# Nanobody designs against a Eubacteriales HPr-related protein

Target, an HPr-related protein of the phosphotransferase system: MKTLTARIKVPEGLHVKPASKIFMEARKYGCRITAFGSERQADCKNIMELLSLEAAFGEELRFEFDGAGEEKAREAFKLLLRET

Starting nanobody, numbered sequentially along the chain: QVQLVESGGGLVQAGGSLRLSCAASGRDSGIINFGWFRQAQGKEREFVATISSSNSKTYYTNSVKGRFTISRDDATNTVYLQMNSLKPEDTAIYYCAAFVLTLDESQLTYVLSIYWGQGTQVTVSS

Predicted starting complex, target first:
């Protein structure tokens, strides 16, 4: 299991566009990818759960990558979340 | 292509109710969820509610939980938002959305497309 912590850098928060990017990236890997917010968690392979996190600008999310390709997935998310 | 047409918006007093409808037409292959979003003046469009196309599981933003209910009628291909106990802060343009995931077989990659309705104004007076 690999982990990554990232802050939401988009002023509007985890809106449709950044949530869609996370969803599409997560689908590339076989591992389970889970995002943990302050009160909710989301399967990153489920766009509805990502939207329901309602992560605000500056909010810190913790990601867990567990399974096949977990290291590659974490590295991809590290780059993706730097830009969102 | 998916076409979405919202209706049911209007002016209502605080504490009142409205029911929004979203009629979906066109091919529905690949739709993974429908959703309602809203945009208040001067703000970004925000998530309100979503419903899975496959198992009808629902999710809501915290500020509407217990007051709003999303539902779907497969026979008429219509998605609803029942809005109860309305507050002035619920005032916004409400948009219906469909999230469509399709496989591009030539590229062996998935494509996510989001289709939006035109929006319907909801105004809640104090």
């Amino acid at each position: 299991m690999k982990t990554l912590t990232a802050r939401i850098k988009v002023p509007e928060g985890l809106h449709v566009k950044p949530a869609s990017k996370i969803f599409m990236e997560a689908r590339k890997y076989g591992c389970r990818i889970t995002a943990f917010g302050s009160e909710r968690q989301a399967d990153c392979k489920n766009i509805m759960e990502l939207l329901s996190l309602e992560a605000a600008f500056g909010e810190e999310l913790r990601f867990e990558f567990d399974g096949a390709g977990e290291e590659k997935a974490r590295e991809a998310f590290k780059l993706l979340l730097r830009e969102t | 292509q998916v076409q979405l047409v919202e209706s049911g918006g209007g002016l209502v007093q605080a504490g009142g109710s409205l029911r929004l409808s979203c009629a979906a037409s066109g091919r529905d292959s690949g739709i993974i969820n429908f959703g309602w979003f809203r945009q208040a003046q001067g703000k970004e469009r925000e998530f309100v509610a979503t419903i899975s196309s496959s198992n009808s599981k629902t999710y809501y933003t915290n500020s509407v939980k217990g007051r709003f209910t999303i539902s779907r009628d497969d026979a008429t291909n219509t998605v609803y938002l029942q809005m109860n106990s309305l507050k002035p802060e619920d005032t916004a343009i409400y948009y219906c959305a469909a999230f469509v995931l399709t496989l591009d077989e030539s590229q062996l990659t998935y494509v996510l497309s989001i289709y939006w309705g035109q929006g319907t104004q909801v105004t809640v007076s104090s």

All structures and changes in binding described here were predicted, not measured.

Mutant 1. Leu112→Trp, in the binder's CDR3, was predicted to weaken binding greatly. In the baseline, the best design so far, Leu112 lay against the target's helical Ser20, Phe23 and Met24. The mutant could not be placed reliably on the target, suggesting that this site had no room for an indole ring.

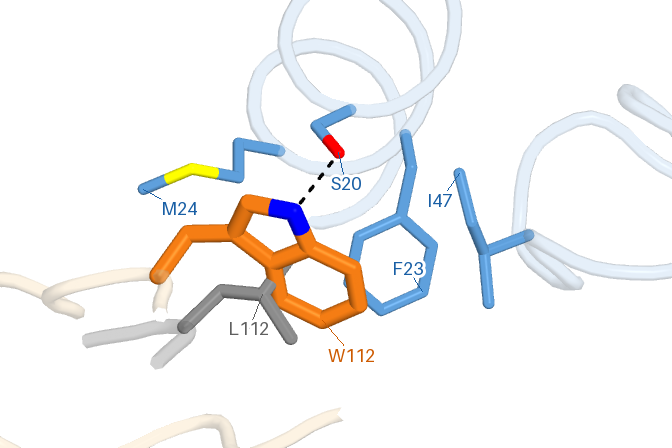
Leu112→Trp, with the old side chain in gray, the new one in orange, and target Ser20, Phe23, Met24 and Ile47 in blue. These views use one predicted model apiece and draw its polar contacts as dashes; the text goes by what most predictions agree on, which may be fewer bonds.

Mutant 2. Thr102→Ser, in CDR3, left predicted binding essentially unchanged. Neither side chain made lasting contact with the target, so the lost methyl group probably mattered little.

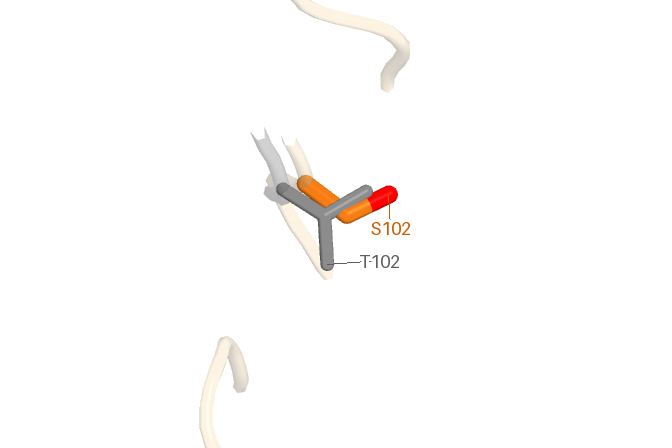
Thr102→Ser, with no target residue near enough to show.

Mutant 3. Pairing Ser52→Ile in CDR2 with Leu112→His was predicted to weaken binding severely, and no dependable complex emerged. The binder's Ser52 had rested on target Met48, where isoleucine added bulk, while histidine brought a polar ring to the largely hydrophobic site of Leu112. Either could have been responsible, although both replacements of Leu112 were consistent with a preference for an aliphatic side chain.

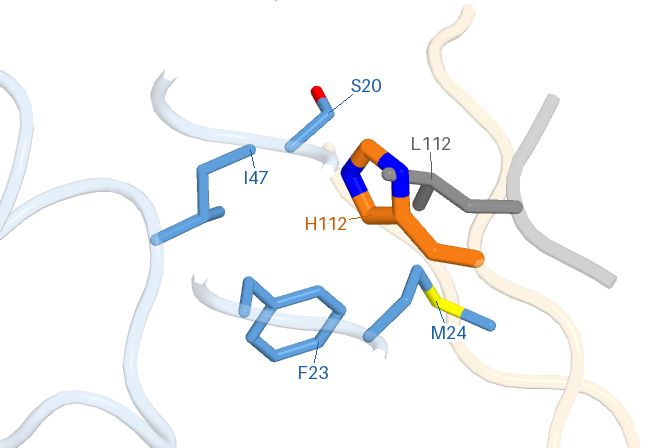
Leu112→His beside target Ser20, Phe23, Met24 and Ile47.

Mutant 4. Asn33→Leu in CDR1, with Thr50→Leu and Ser52→Gly in CDR2, was expected to weaken binding sharply. All the original residues had touched target Met48, and the mutant's placement was uncertain. Leucines might seem good partners for methionine, but they may have crowded it, while glycine removed a side chain that had supported it.

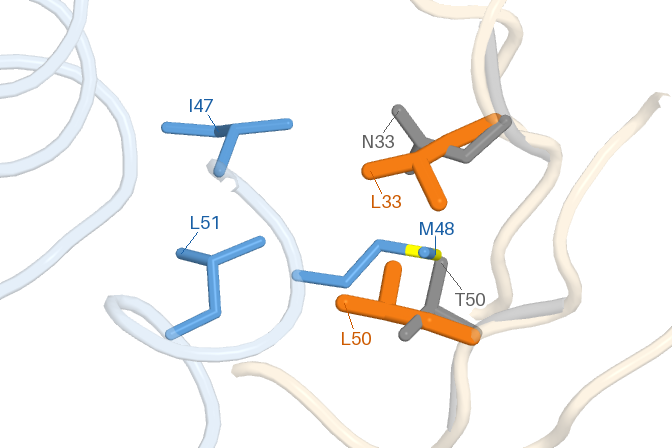
Asn33→Leu and Thr50→Leu, overlaid on the earlier design's pose, near target Ile47, Met48 and Leu51.

Mutant 5. The swaps Asn33→Asp, Thr50→Lys and Leu101→Met together were predicted to weaken binding greatly, leaving no trustworthy pose. The first two placed charges where neutral residues had met target Met48. The third replaced a CDR3 leucine that had spanned target Phe23, Met24 and Arg27. Burying charge beside methionine was a plausible cost, but no swap could be singled out.

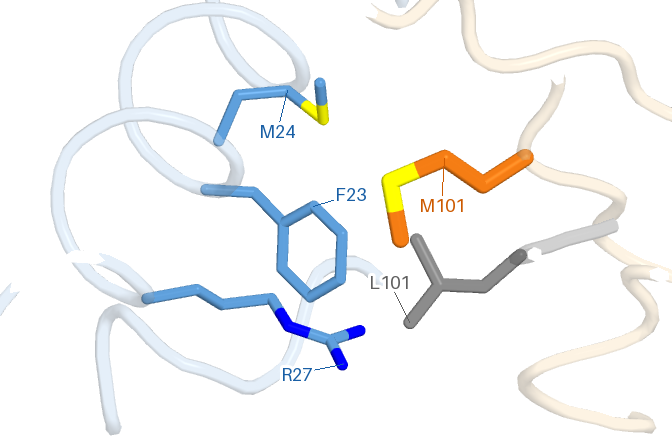
Leu101→Met beside target Phe23, Met24 and Arg27.

Mutant 6. With Ile32→Val, Tyr59→Glu and Phe99→Leu, the model indicated far weaker binding and gave no reliable arrangement. Ile32 in CDR1 had touched target Phe23, and Phe99 in CDR3 had covered target Val16 and Ile47; both became smaller. Tyr59 in CDR2 had lain across target Met48, Glu49 and Ser52, hydrogen-bonding to Glu49, which a glutamate would tend to repel. Lost packing and repulsion may both have contributed.

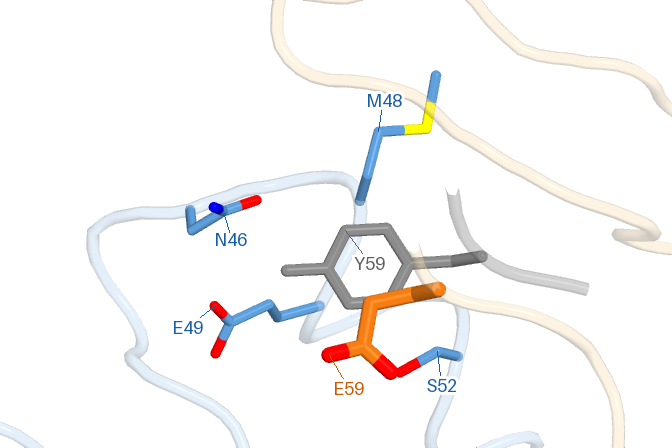
Tyr59→Glu near target Asn46, Met48, Glu49 and Ser52.

Mutant 7. Leu101→Arg and Tyr110→Leu, both in CDR3, were predicted to weaken binding markedly. Tyr110 had only grazed target Met24 and Arg27, whereas Leu101 had sat firmly against them and Phe23. No convincing complex remained to inspect, but a positive charge on hydrophobic surface next to Arg27 seemed the likelier problem.

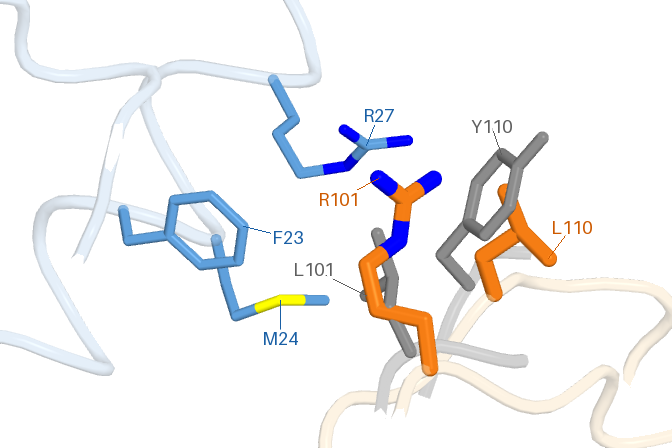
Leu101→Arg and Tyr110→Leu, overlaid on the earlier design's pose, near target Phe23, Met24 and Arg27.

Mutant 8. Tyr59→Arg with Ile114→His in CDR3 was predicted to weaken binding. Arg59 formed a salt bridge with target Glu49 and hydrogen bonds to target Ser52 and the Gln41 backbone. However, it gave up the tyrosine's packing on Met48 and approached the positive Arg40. His114 settled against target Val16, which isoleucine had only brushed, and several framework contacts shifted. The new polar bonds apparently did not repay the combined costs.

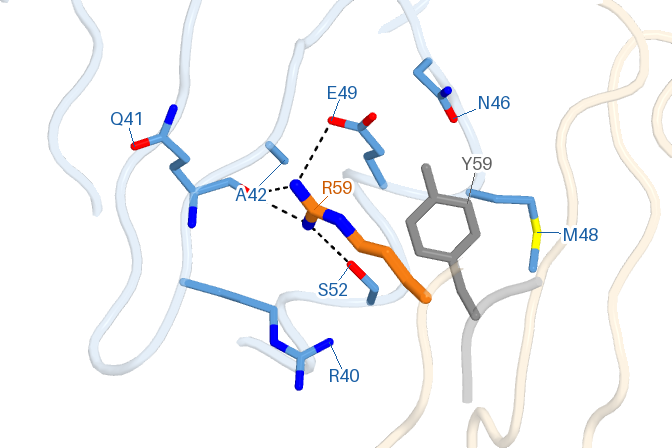
Tyr59→Arg among target Arg40, Gln41, Met48, Glu49 and Ser52.

Mutant 9. Leu103→Tyr, in CDR3, was predicted to strengthen binding, and this mutant became the baseline. Neither residue touched the target consistently, so the contacts did not explain the gain.

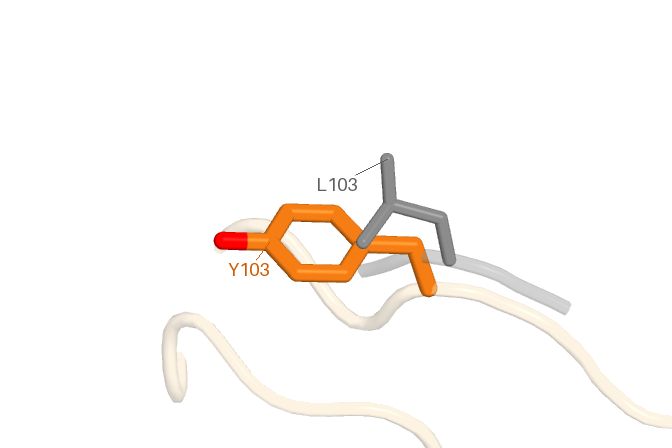
Leu103→Tyr, with no target residue within drawing range.

Mutant 10. Combining Ile51→Arg in CDR2 with Leu101→Val was computed to weaken binding. Position 51 only skimmed target Met48 before and after. The shorter Val101 kept target Phe23 but no longer reached Met24 or Arg27. Binder Ile32 also lost Phe23, and Tyr59 lost Met48, while new hydrogen bonds formed to target Asn46 and Glu49. Thinner hydrophobic packing was a plausible cause, though the swaps were not tested separately.

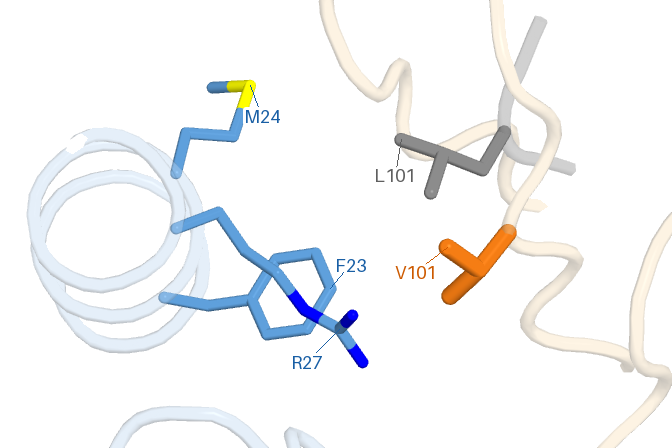
Leu101→Val beside target Phe23, Met24 and Arg27.

Mutant 11. Asn33→Asp plus Val111→Ala in CDR3 was predicted to weaken binding. Asp33 still touched target Met48, and position 111 stayed at the fringe of target Met24. Binder Ser52 lost Met48, while Phe99 gained it and Phe37 reached target Leu51. As in mutant 5, a carboxylate beside methionine may have been unfavorable.

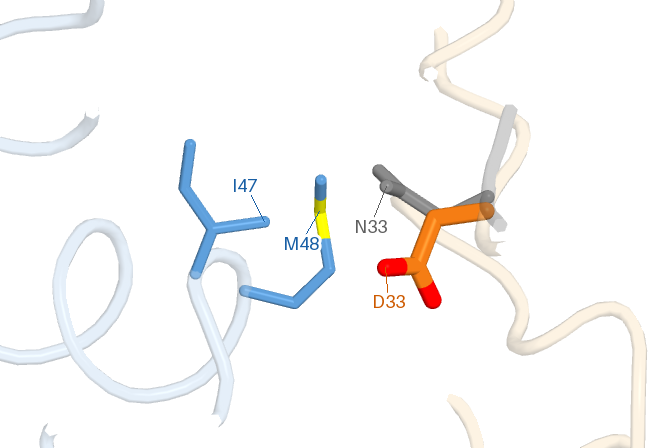
Asn33→Asp beside target Ile47 and Met48.

Mutant 12. Ser29→Pro and Asn33→Ala, both in CDR1, were predicted to strengthen binding and were carried into the baseline. Position 29 made no lasting target contact in either form. Ala33 kept the contact with target Met48, although Phe99 slipped off target Val16. A small, uncharged side chain may have suited Met48 best, which would fit the earlier leucine and aspartate results. Proline could also have stiffened the loop, so the credit remained shared.

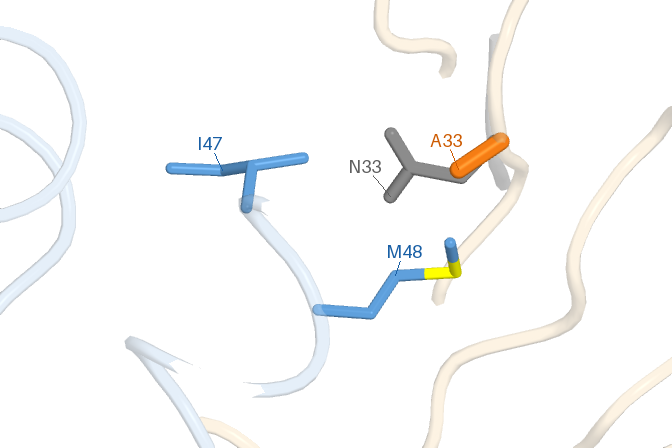
Asn33→Ala beside target Ile47 and Met48.

Mutant 13. The CDR3 swaps Gln107→Leu, Tyr110→Asp and Ile114→Val were expected to strengthen binding, and all joined the baseline. Asp110 formed a salt bridge with target Arg27, which tyrosine had scarcely reached. Val114 packed against target Val16, while position 107 remained without a steady partner. Framework Glu44 was no longer close to the like-charged target Glu12, and Asn62 lost a backbone hydrogen bond to target Glu54. The salt bridge was an attractive explanation, but was not isolated.

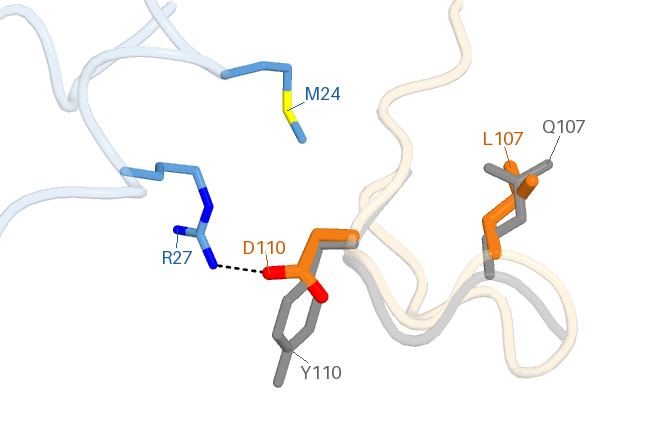
Tyr110→Asp and Gln107→Leu, with target Met24 and Arg27.

Mutant 14. Tyr59→Phe together with Phe99→Tyr was predicted to weaken binding greatly. Phe59 still lay on target Met48 and Glu49 and also touched target Ser52, but had no hydroxyl to bond with Glu49. Tyr99 kept target Ile47 and Leu51 but lost Val16, which Phe99 contacted in this baseline. In effect, a hydroxyl moved from a site with a polar partner to a hydrophobic one, and either change could have been costly.

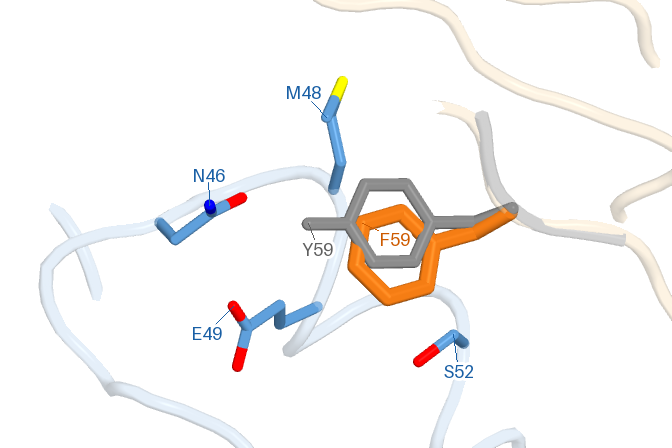
Tyr59→Phe near target Asn46, Met48, Glu49 and Ser52.

Mutant 15. Val111→Ile made no appreciable difference to predicted binding. Both residues only brushed target Met24, so the extra carbon apparently found little to pack against.

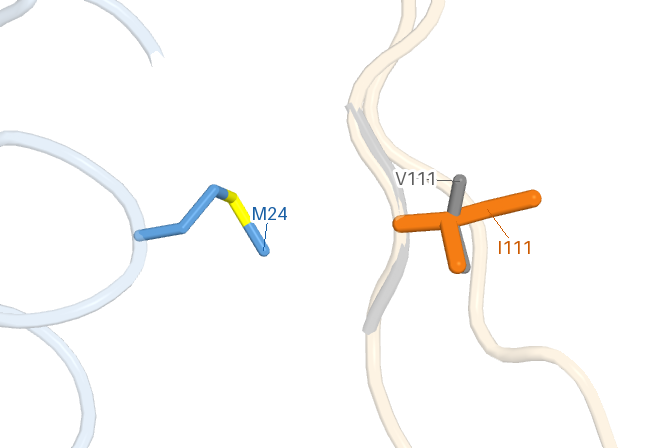
Val111→Ile near target Met24.

Mutant 16. After Gly30→Ser in CDR1, computed binding stayed about level. Neither residue engaged the target steadily, and the loop seemed to tolerate the small side chain.

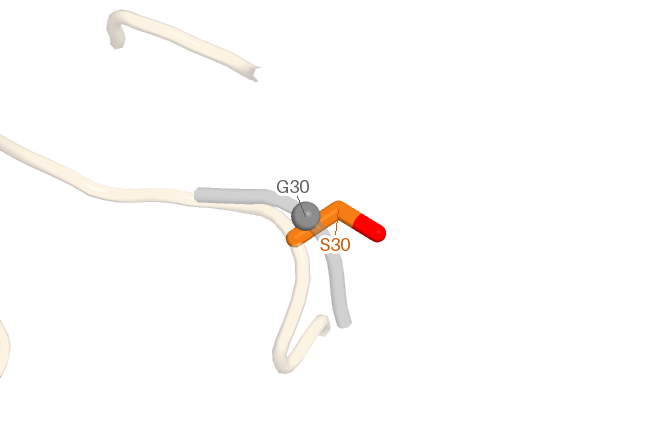
Gly30→Ser, with no target residue close enough to appear.

Mutant 17. Phe34→Tyr in CDR1, with Glu105→Arg and Thr109→Glu in CDR3, was predicted to leave binding much the same, and the baseline stood. None of these positions held a target contact before or after. Val114 lost its contact with target Val16 without an evident net penalty.

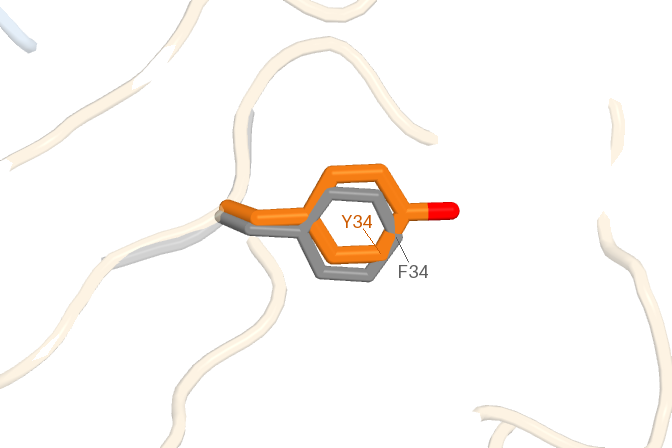
Phe34→Tyr, with no target residue nearby to draw.

The best design was mutant 13, carrying Ser29→Pro, Asn33→Ala, Leu103→Tyr, Gln107→Leu, Tyr110→Asp and Ile114→Val. It had a confidently modelled interface and was predicted to bind far more strongly than the starting nanobody.

Final sequence: QVQLVESGGGLVQAGGSLRLSCAASGRDPGIIAFGWFRQAQGKEREFVATISSSNSKTYYTNSVKGRFTISRDDATNTVYLQMNSLKPEDTAIYYCAAFVLTYDESLLTDVLSVYWGQGTQVTVSS

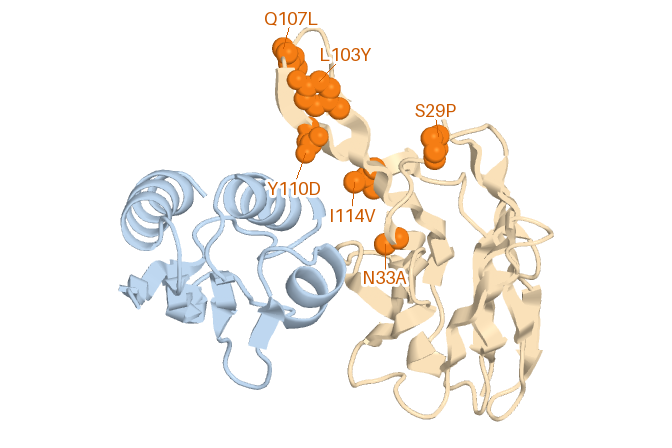
The final complex, with the target in pale blue, the binder in pale orange, and side chains that differ from the start as orange spheres.

Overall, the predictions favored closely fitted hydrophobic cover on the target's helices. Binder Leu112, Leu101 and Ile32 covered the patch around target Phe23, with the leucines also reaching Met24. Phe99 spanned target Val16, Ile47 and Leu51, joined at Val16 by Phe37, Val114 and Trp116. Target Met48 appeared to prefer small, neutral neighbors, supplied by binder Ala33, Thr50 and Ser52.

Around that core, the favored design matched polar groups to specific partners. Binder Tyr59 combined a ring on target Met48 with a hydroxyl for Glu49, and Asp110 paired with target Arg27. Framework Tyr60, Thr61 and Asn62 provided hydrogen bonds to the target's loop residues Arg40 and Glu54.

The predictions argued most directly against tryptophan at binder position 112. With less certainty, because the swaps came in groups, they disfavored bulk or charge at 33, 50 and 52, and replacing Tyr59, Phe99 or Leu101. Swaps away from the interface mostly changed little, although Tyr103 was favored without any steady target contact.